# Tuning a helical minibinder against a DUF3127 protein

The target was a DUF3127 domain-containing protein from an unclassified member of the Bacteroidota. Its binding site lay mostly on β-strands, where hydrophobic side chains and exposed backbone were bordered by charged residues.

Target sequence: MALDIEGKIIQIMPSTSGMSKAGKEWTKQEFVIETKDQYPRKVMMSVMGDKVNELKRFAVGNEIKASLNIESREYNGRWYTDVRAWKLEGNASAASDQQEDPFHPDNEPSFNGGDSSTDDLPF

The starting minibinder, 80 residues long: SEEEEARMVAEMERLIRAALEYADLSEEERREYMRAGSAIALYFELQRRGNPEAAREMRRIIFRQVPPDMMARAVEAARQ

All structures and binding outcomes here came from computed models of the complex, not from measurements. Each design added substitutions to the template, meaning the best design up to that point.

## Design 1: R31D+R64Y

R31D+R64Y was expected to reduce affinity. R31, on binder helix 2, had formed a salt bridge with target E30, and aspartate replaced that attraction with a pair of like charges. This seemed the likelier cause, since binder position 64, on helix 3, still lay against target W79.

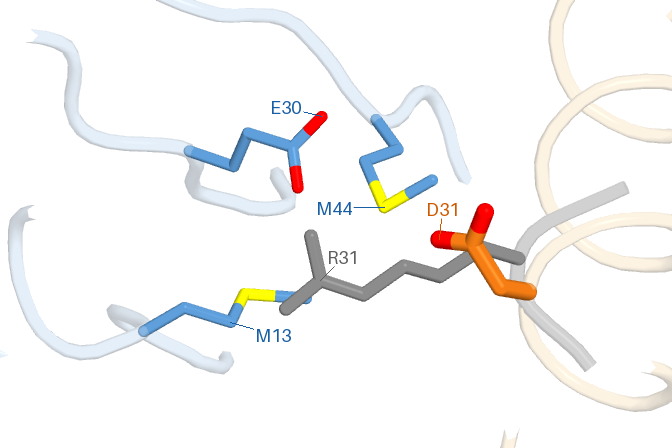
R31D near target M13, E30 and M44, with the old side chain gray, the new one orange and target residues blue. The close-ups each come from a single predicted structure, whose polar contacts are dashed; only those that persist from model to model count as bonds in the text.

## Design 2: R31H+M58I

Predicted affinity hardly moved with R31H+M58I. Histidine exchanged the salt bridge for a hydrogen bond to target E30 and packing against E30 and M44, perhaps an even trade. On helix 3, isoleucine kept methionine's contacts with target M1 and I70. The template stayed as it was.

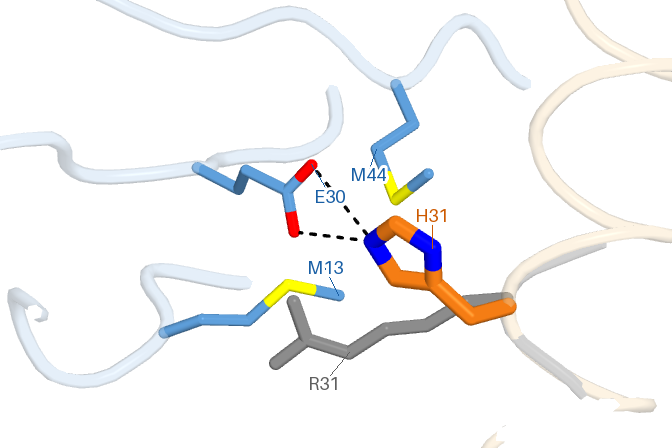
R31H beside target M13, E30 and M44.

## Design 3: R31K+A41V+R49I+Q65Y

R31K+A41V+R49I+Q65Y was expected to reduce affinity sharply. Lysine preserved the bridge to target E30, and valine added contact with target V43. However, binder positions 49 and 65 lost their hydrogen bonds to the target's D4 backbone and T81, respectively, while binder R17 let go of target Y39 and P40. Those losses probably outweighed the extra packing.

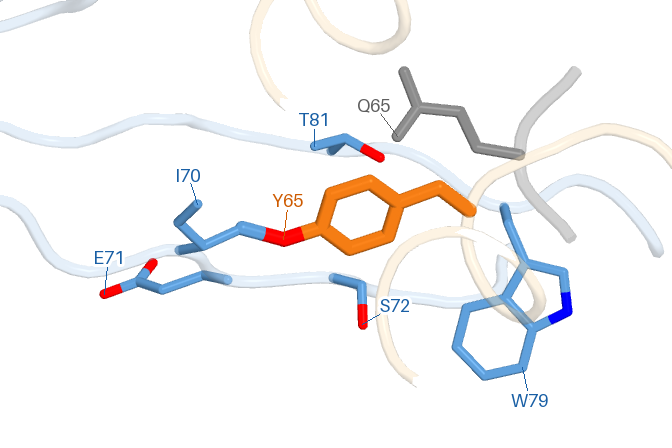
Q65Y among target I70, E71, S72, W79 and T81.

## Design 4: R17W+Q65E

The models pointed to reduced affinity for R17W+Q65E. On helix 1, tryptophan rested against target K42 but gave up arginine's hydrogen bonds to target Y39 and the P40 backbone. Binder R35 also lost its salt bridge to target E30. Glutamate gained a hydrogen bond to the target's T81 backbone, so any benefit from it may have been masked.

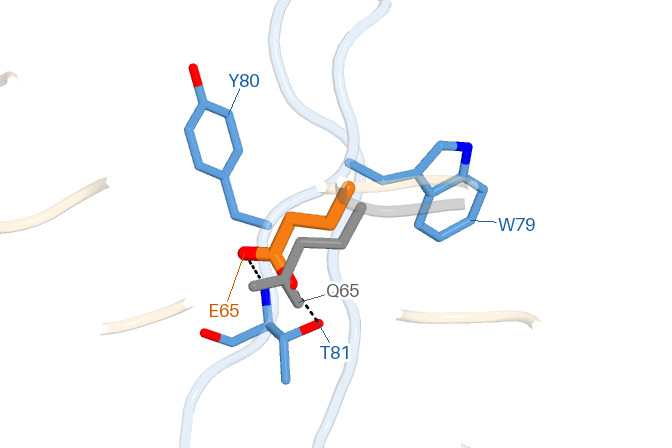
Q65E alongside target W79, Y80 and T81.

## Design 5: R31P+M58S

A large reduction in affinity was predicted for R31P+M58S. Neither new residue held a consistent contact, which cost a salt bridge to target E30 and methionine's packing against target M1 and I70. Proline, lacking a backbone NH, may also have unsettled helix 2.

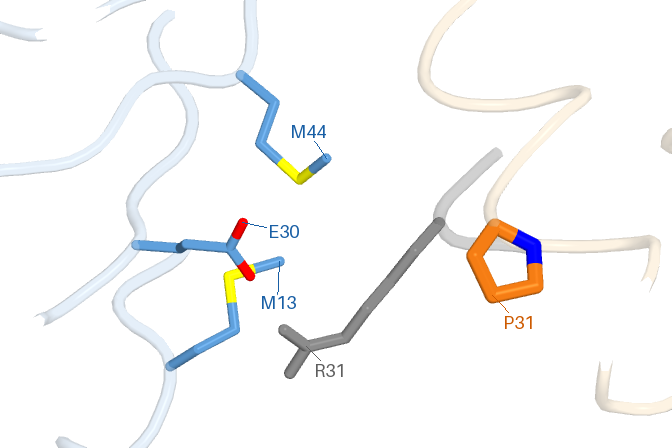
R31P with target M13, E30 and M44.

## Design 6: E13P+F44L

E13P+F44L was expected to reduce affinity greatly. Both original residues had touched target R41. Leucine still did, but proline removed the salt bridge, and nearby binder R17 lost its hold on target Y39 and P40. A disturbed helix 1 would fit both losses.

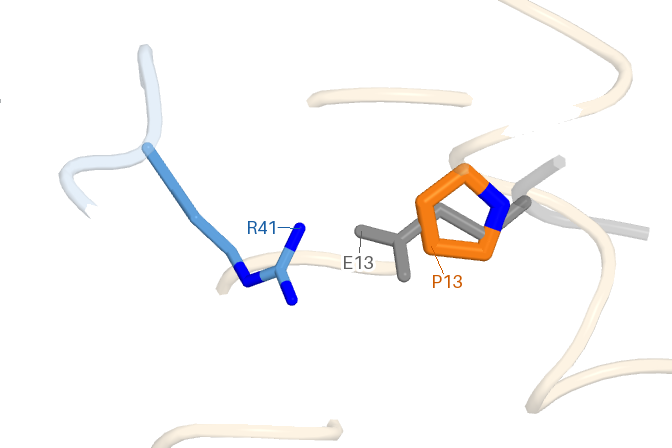
E13P near target R41, with the old binder laid onto the new pose.

## Design 7: L46G+Q65N

With L46G+Q65N, modelled affinity fell. Glycine erased leucine's contact with target L3 and may have loosened helix 2. Asparagine, one carbon shorter than glutamine, still hydrogen-bonded to target T81 but no longer packed against it.

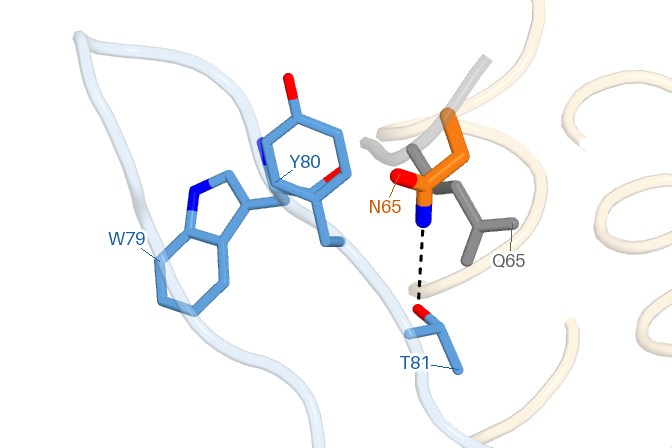
Q65N next to target W79, Y80 and T81.

## Design 8: S38F+L42I+A54V+E57N

S38F+L42I+A54V+E57N was expected to reduce affinity severely. The complex could not be modelled reliably, leaving the new contacts unknown. Binder S38 had sat against target V43 and hydrogen-bonded to the M44 backbone. Phenylalanine's bulky ring cannot make that bond, which made it a plausible suspect among the four.

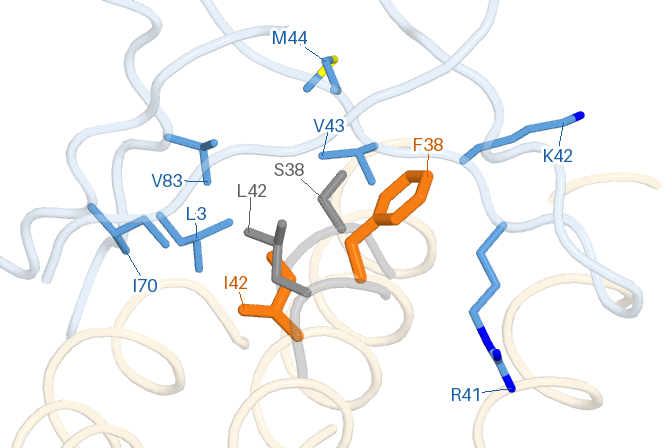
L42I and S38F laid onto the template's pose, near target L3, R41, K42, V43, M44, I70 and V83.

## Design 9: M34L+E45R

M34L+E45R left expected affinity about the same. Leucine kept contact with target M44 and added K42. Arginine removed a negative charge near target D37, formed salt bridges with D4 and E6, and took over the D4 backbone hydrogen bond from binder R49. The contacts did not explain why these gains brought no advantage, and neither substitution was kept.

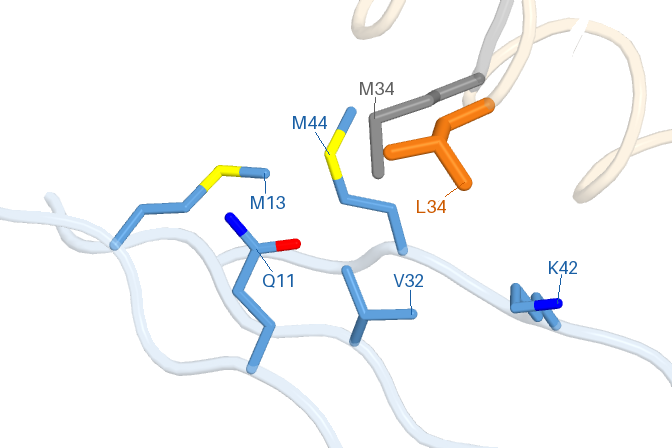
M34L among target Q11, M13, V32, K42 and M44.

## Design 10: R31H+A39L+L42I+Q65E

R31H+A39L+L42I+Q65E was expected to enhance affinity. Glutamate lay along target W79, Y80 and T81, hydrogen-bonding to both the side chain and backbone of T81. Histidine again engaged target E30 and M44, while binder R35 switched from target E30 to the T81 backbone. Isoleucine retained the hydrophobic contacts with target L3, V43, I70 and V83, and the new leucine only grazed T81 and V83.

A firmer grip on the target's T81 strand was a reasonable explanation, although no substitution was tested alone. All four were carried into the new template.

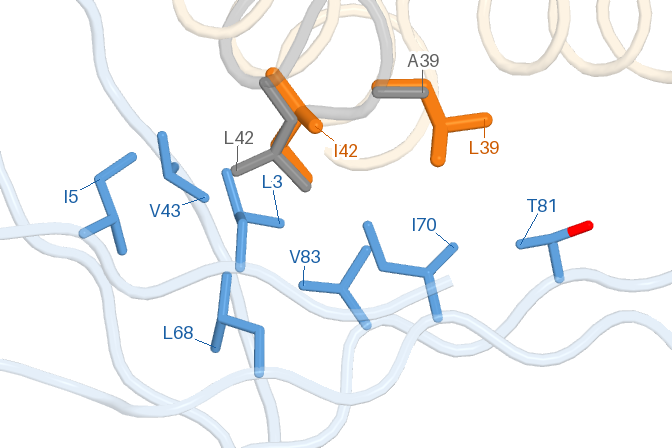
L42I and A39L facing target L3, I5, V43, L68, I70, T81 and V83.

## Design 11: R49Q+R64F

No real change in affinity was predicted for R49Q+R64F, so the template stood. Glutamine maintained the hydrogen bond to the target's D4 backbone, suggesting that this contact needed no positive charge. Phenylalanine stayed against target W79, and losing arginine's hydrogen bond to target S72 had little apparent cost.

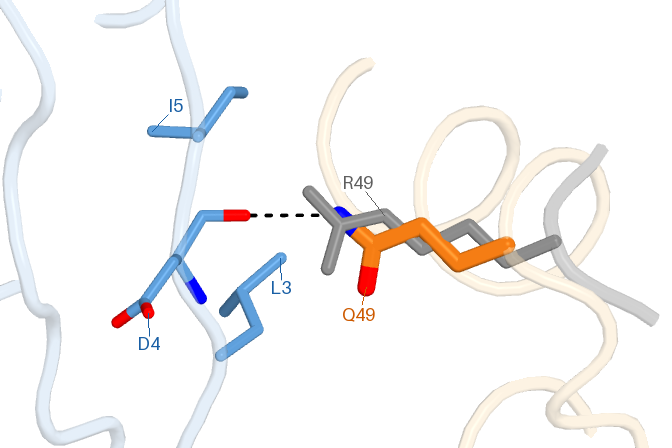
R49Q beside target L3, D4 and I5.

## Design 12: A41M+F44Y+I61V+E65Y

Computed affinity dropped steeply with A41M+F44Y+I61V+E65Y. Binder positions 41 and 44 still met target R41, but Y65 lost both of glutamate's hydrogen bonds to target T81, which the shorter V61 scarcely reached. Binder E13 and R17 also lost contacts. Design 3 had likewise combined a larger residue 41 with Y65, so either could have contributed.

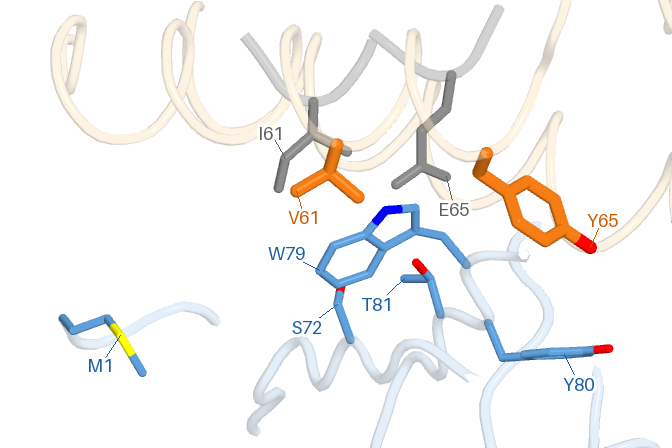
E65Y and I61V near target M1, S72, W79, Y80 and T81.

## Design 13: R17K+E45L

Enhanced affinity was predicted for R17K+E45L. Binder E45 had placed a negative charge near target D37. Leucine removed it and settled against target L3 and I5, a good chemical match for those hydrophobic side chains.

Lysine kept none of arginine's contacts, and binder I42 lost touch with target I70. Leucine was therefore the more obvious contributor, though R17K also ended a close approach to the positive charge of target R41. Both substitutions joined the template.

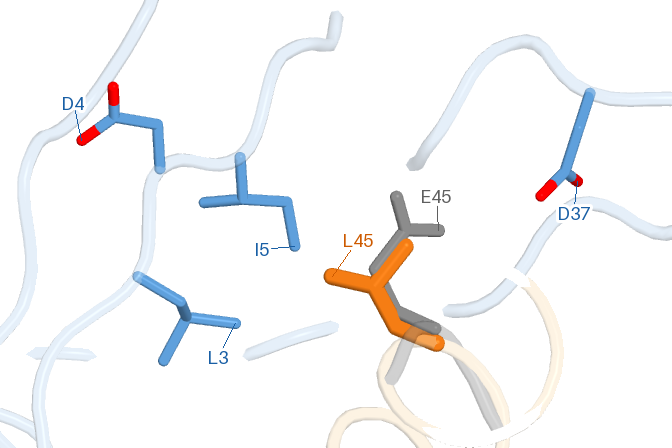
E45L with target L3, D4, I5 and D37.

## Design 14: E32V+R35N+F44V+M58A

E32V+R35N+F44V+M58A was expected to reduce affinity. Binder position 32 had no lasting contact before or after, N35 kept the bond to the target's T81 backbone, and binder V44 still touched target R41. Alanine, however, hardly reached target M1, and binder S38 and R48 lost packing against target M44 and D37, respectively. Small gains elsewhere apparently did not compensate.

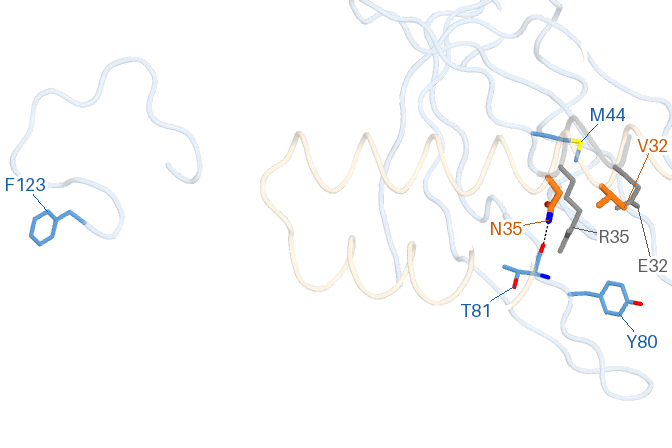
R35N and E32V near target M44, Y80, T81 and F123.

## Design 15: E13K+R35V+F44N+A54L

For E13K+R35V+F44N+A54L, the expected reduction in affinity was large. No dependable binding pose emerged, so only the old contacts offered clues. Lysine reversed the charge that had paired with target R41, asparagine removed the ring beside it, and valine replaced a hydrogen-bonding partner of target T81. Leucine also added bulk near target M1.

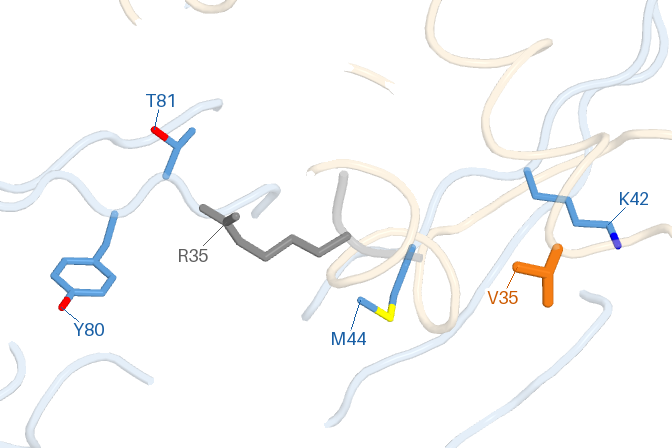
R35V laid onto the template's pose, with target K42, M44, Y80 and T81.

## Design 16: R49Y+A54V

R49Y+A54V also reduced predicted affinity greatly, and the binder's placement was too uncertain to interpret. Tyrosine may have been unable to bond to the target's D4 backbone as the flexible arginine and glutamine had. Valine, which favors helices less than alanine does, may also have strained helix 3.

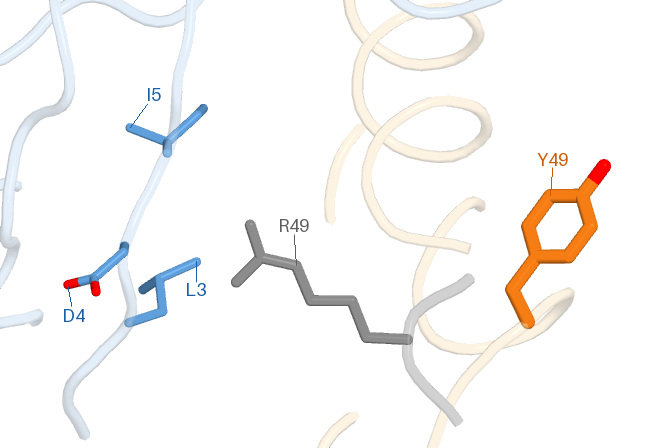
R49Y laid onto the template's pose, beside target L3, D4 and I5.

## Design 17: G37R+A41G+R48I+E65D

G37R+A41G+R48I+E65D was expected to leave affinity essentially unchanged and was not adopted. Arginine packed against target K42 despite their like charges, glycine nearly lost contact with target R41, and isoleucine touched target D37 without the former salt bridge. Aspartate preserved both hydrogen bonds to target T81, which may have helped the interface absorb these changes.

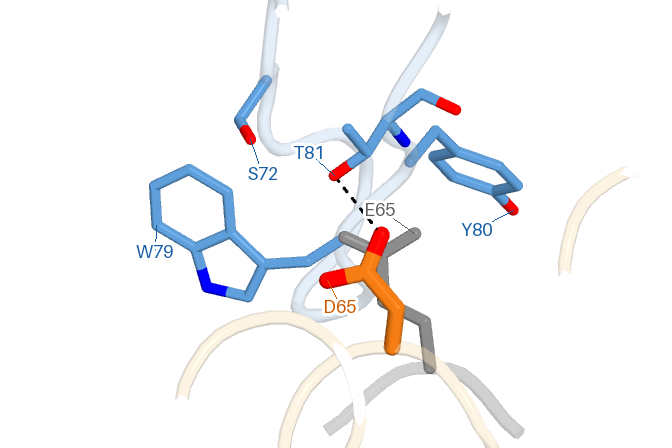
E65D alongside target S72, W79, Y80 and T81.

## Design 18: L39M+A54V

L39M+A54V was expected to reduce affinity. Methionine only brushed target T81 and lost leucine's faint contact with V83, while valine packed more closely against target M1. These contacts did not readily explain the result. Every design that enlarged binder A54 fared worse, though always in the company of other substitutions.

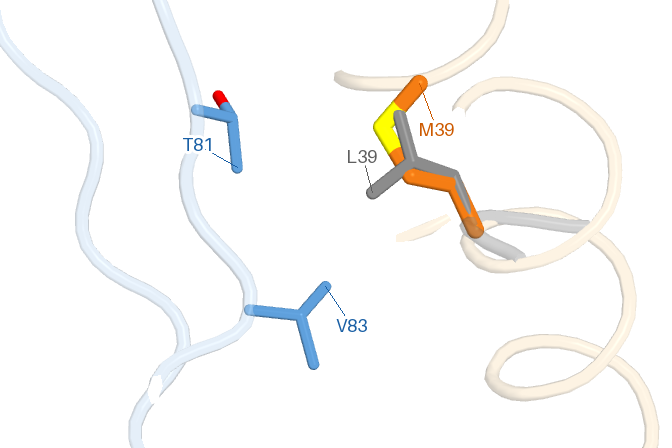
L39M near target T81 and V83.

## What this target wants from a binder

Design 13 was the best overall. It carried R17K+R31H+A39L+L42I+E45L+Q65E, had a confidently modelled interface, and was expected to bind far more strongly than the starting design.

Final sequence: SEEEEARMVAEMERLIKAALEYADLSEEERHEYMRAGSLIAIYFLLQRRGNPEAAREMRRIIFREVPPDMMARAVEAARQ

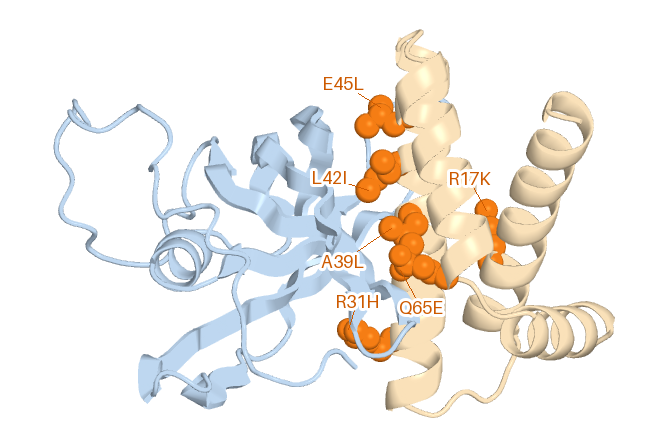
The final complex, with the target pale blue, the binder pale orange and side chains that differ from the start as orange spheres.

The predictions favored a hydrophobic center on helix 2, with binder I42 and L45 covering target L3, I5, V43 and V83. Further packing came from binder M34 against target M13 and M44, and from binder M58 and I61 against target M1 and T81, respectively.

Around that center, they favored polar side chains that reached the target's backbone: a small serine at binder position 38 for target M44, arginine or glutamine at 49 for target D4, and glutamate or aspartate at 65 for target T81. Target E30 was suited by histidine or arginine at binder position 31, and target R41 by binder E13 and F44.

The models argued against prolines in the helices, charge reversals at binder positions 13 and 31, very small residues at 46 and 58, aromatic rings at 38, 49 and 65, and extra bulk at 41 and 54. Because the substitutions always came in groups, each of these preferences remains an inference.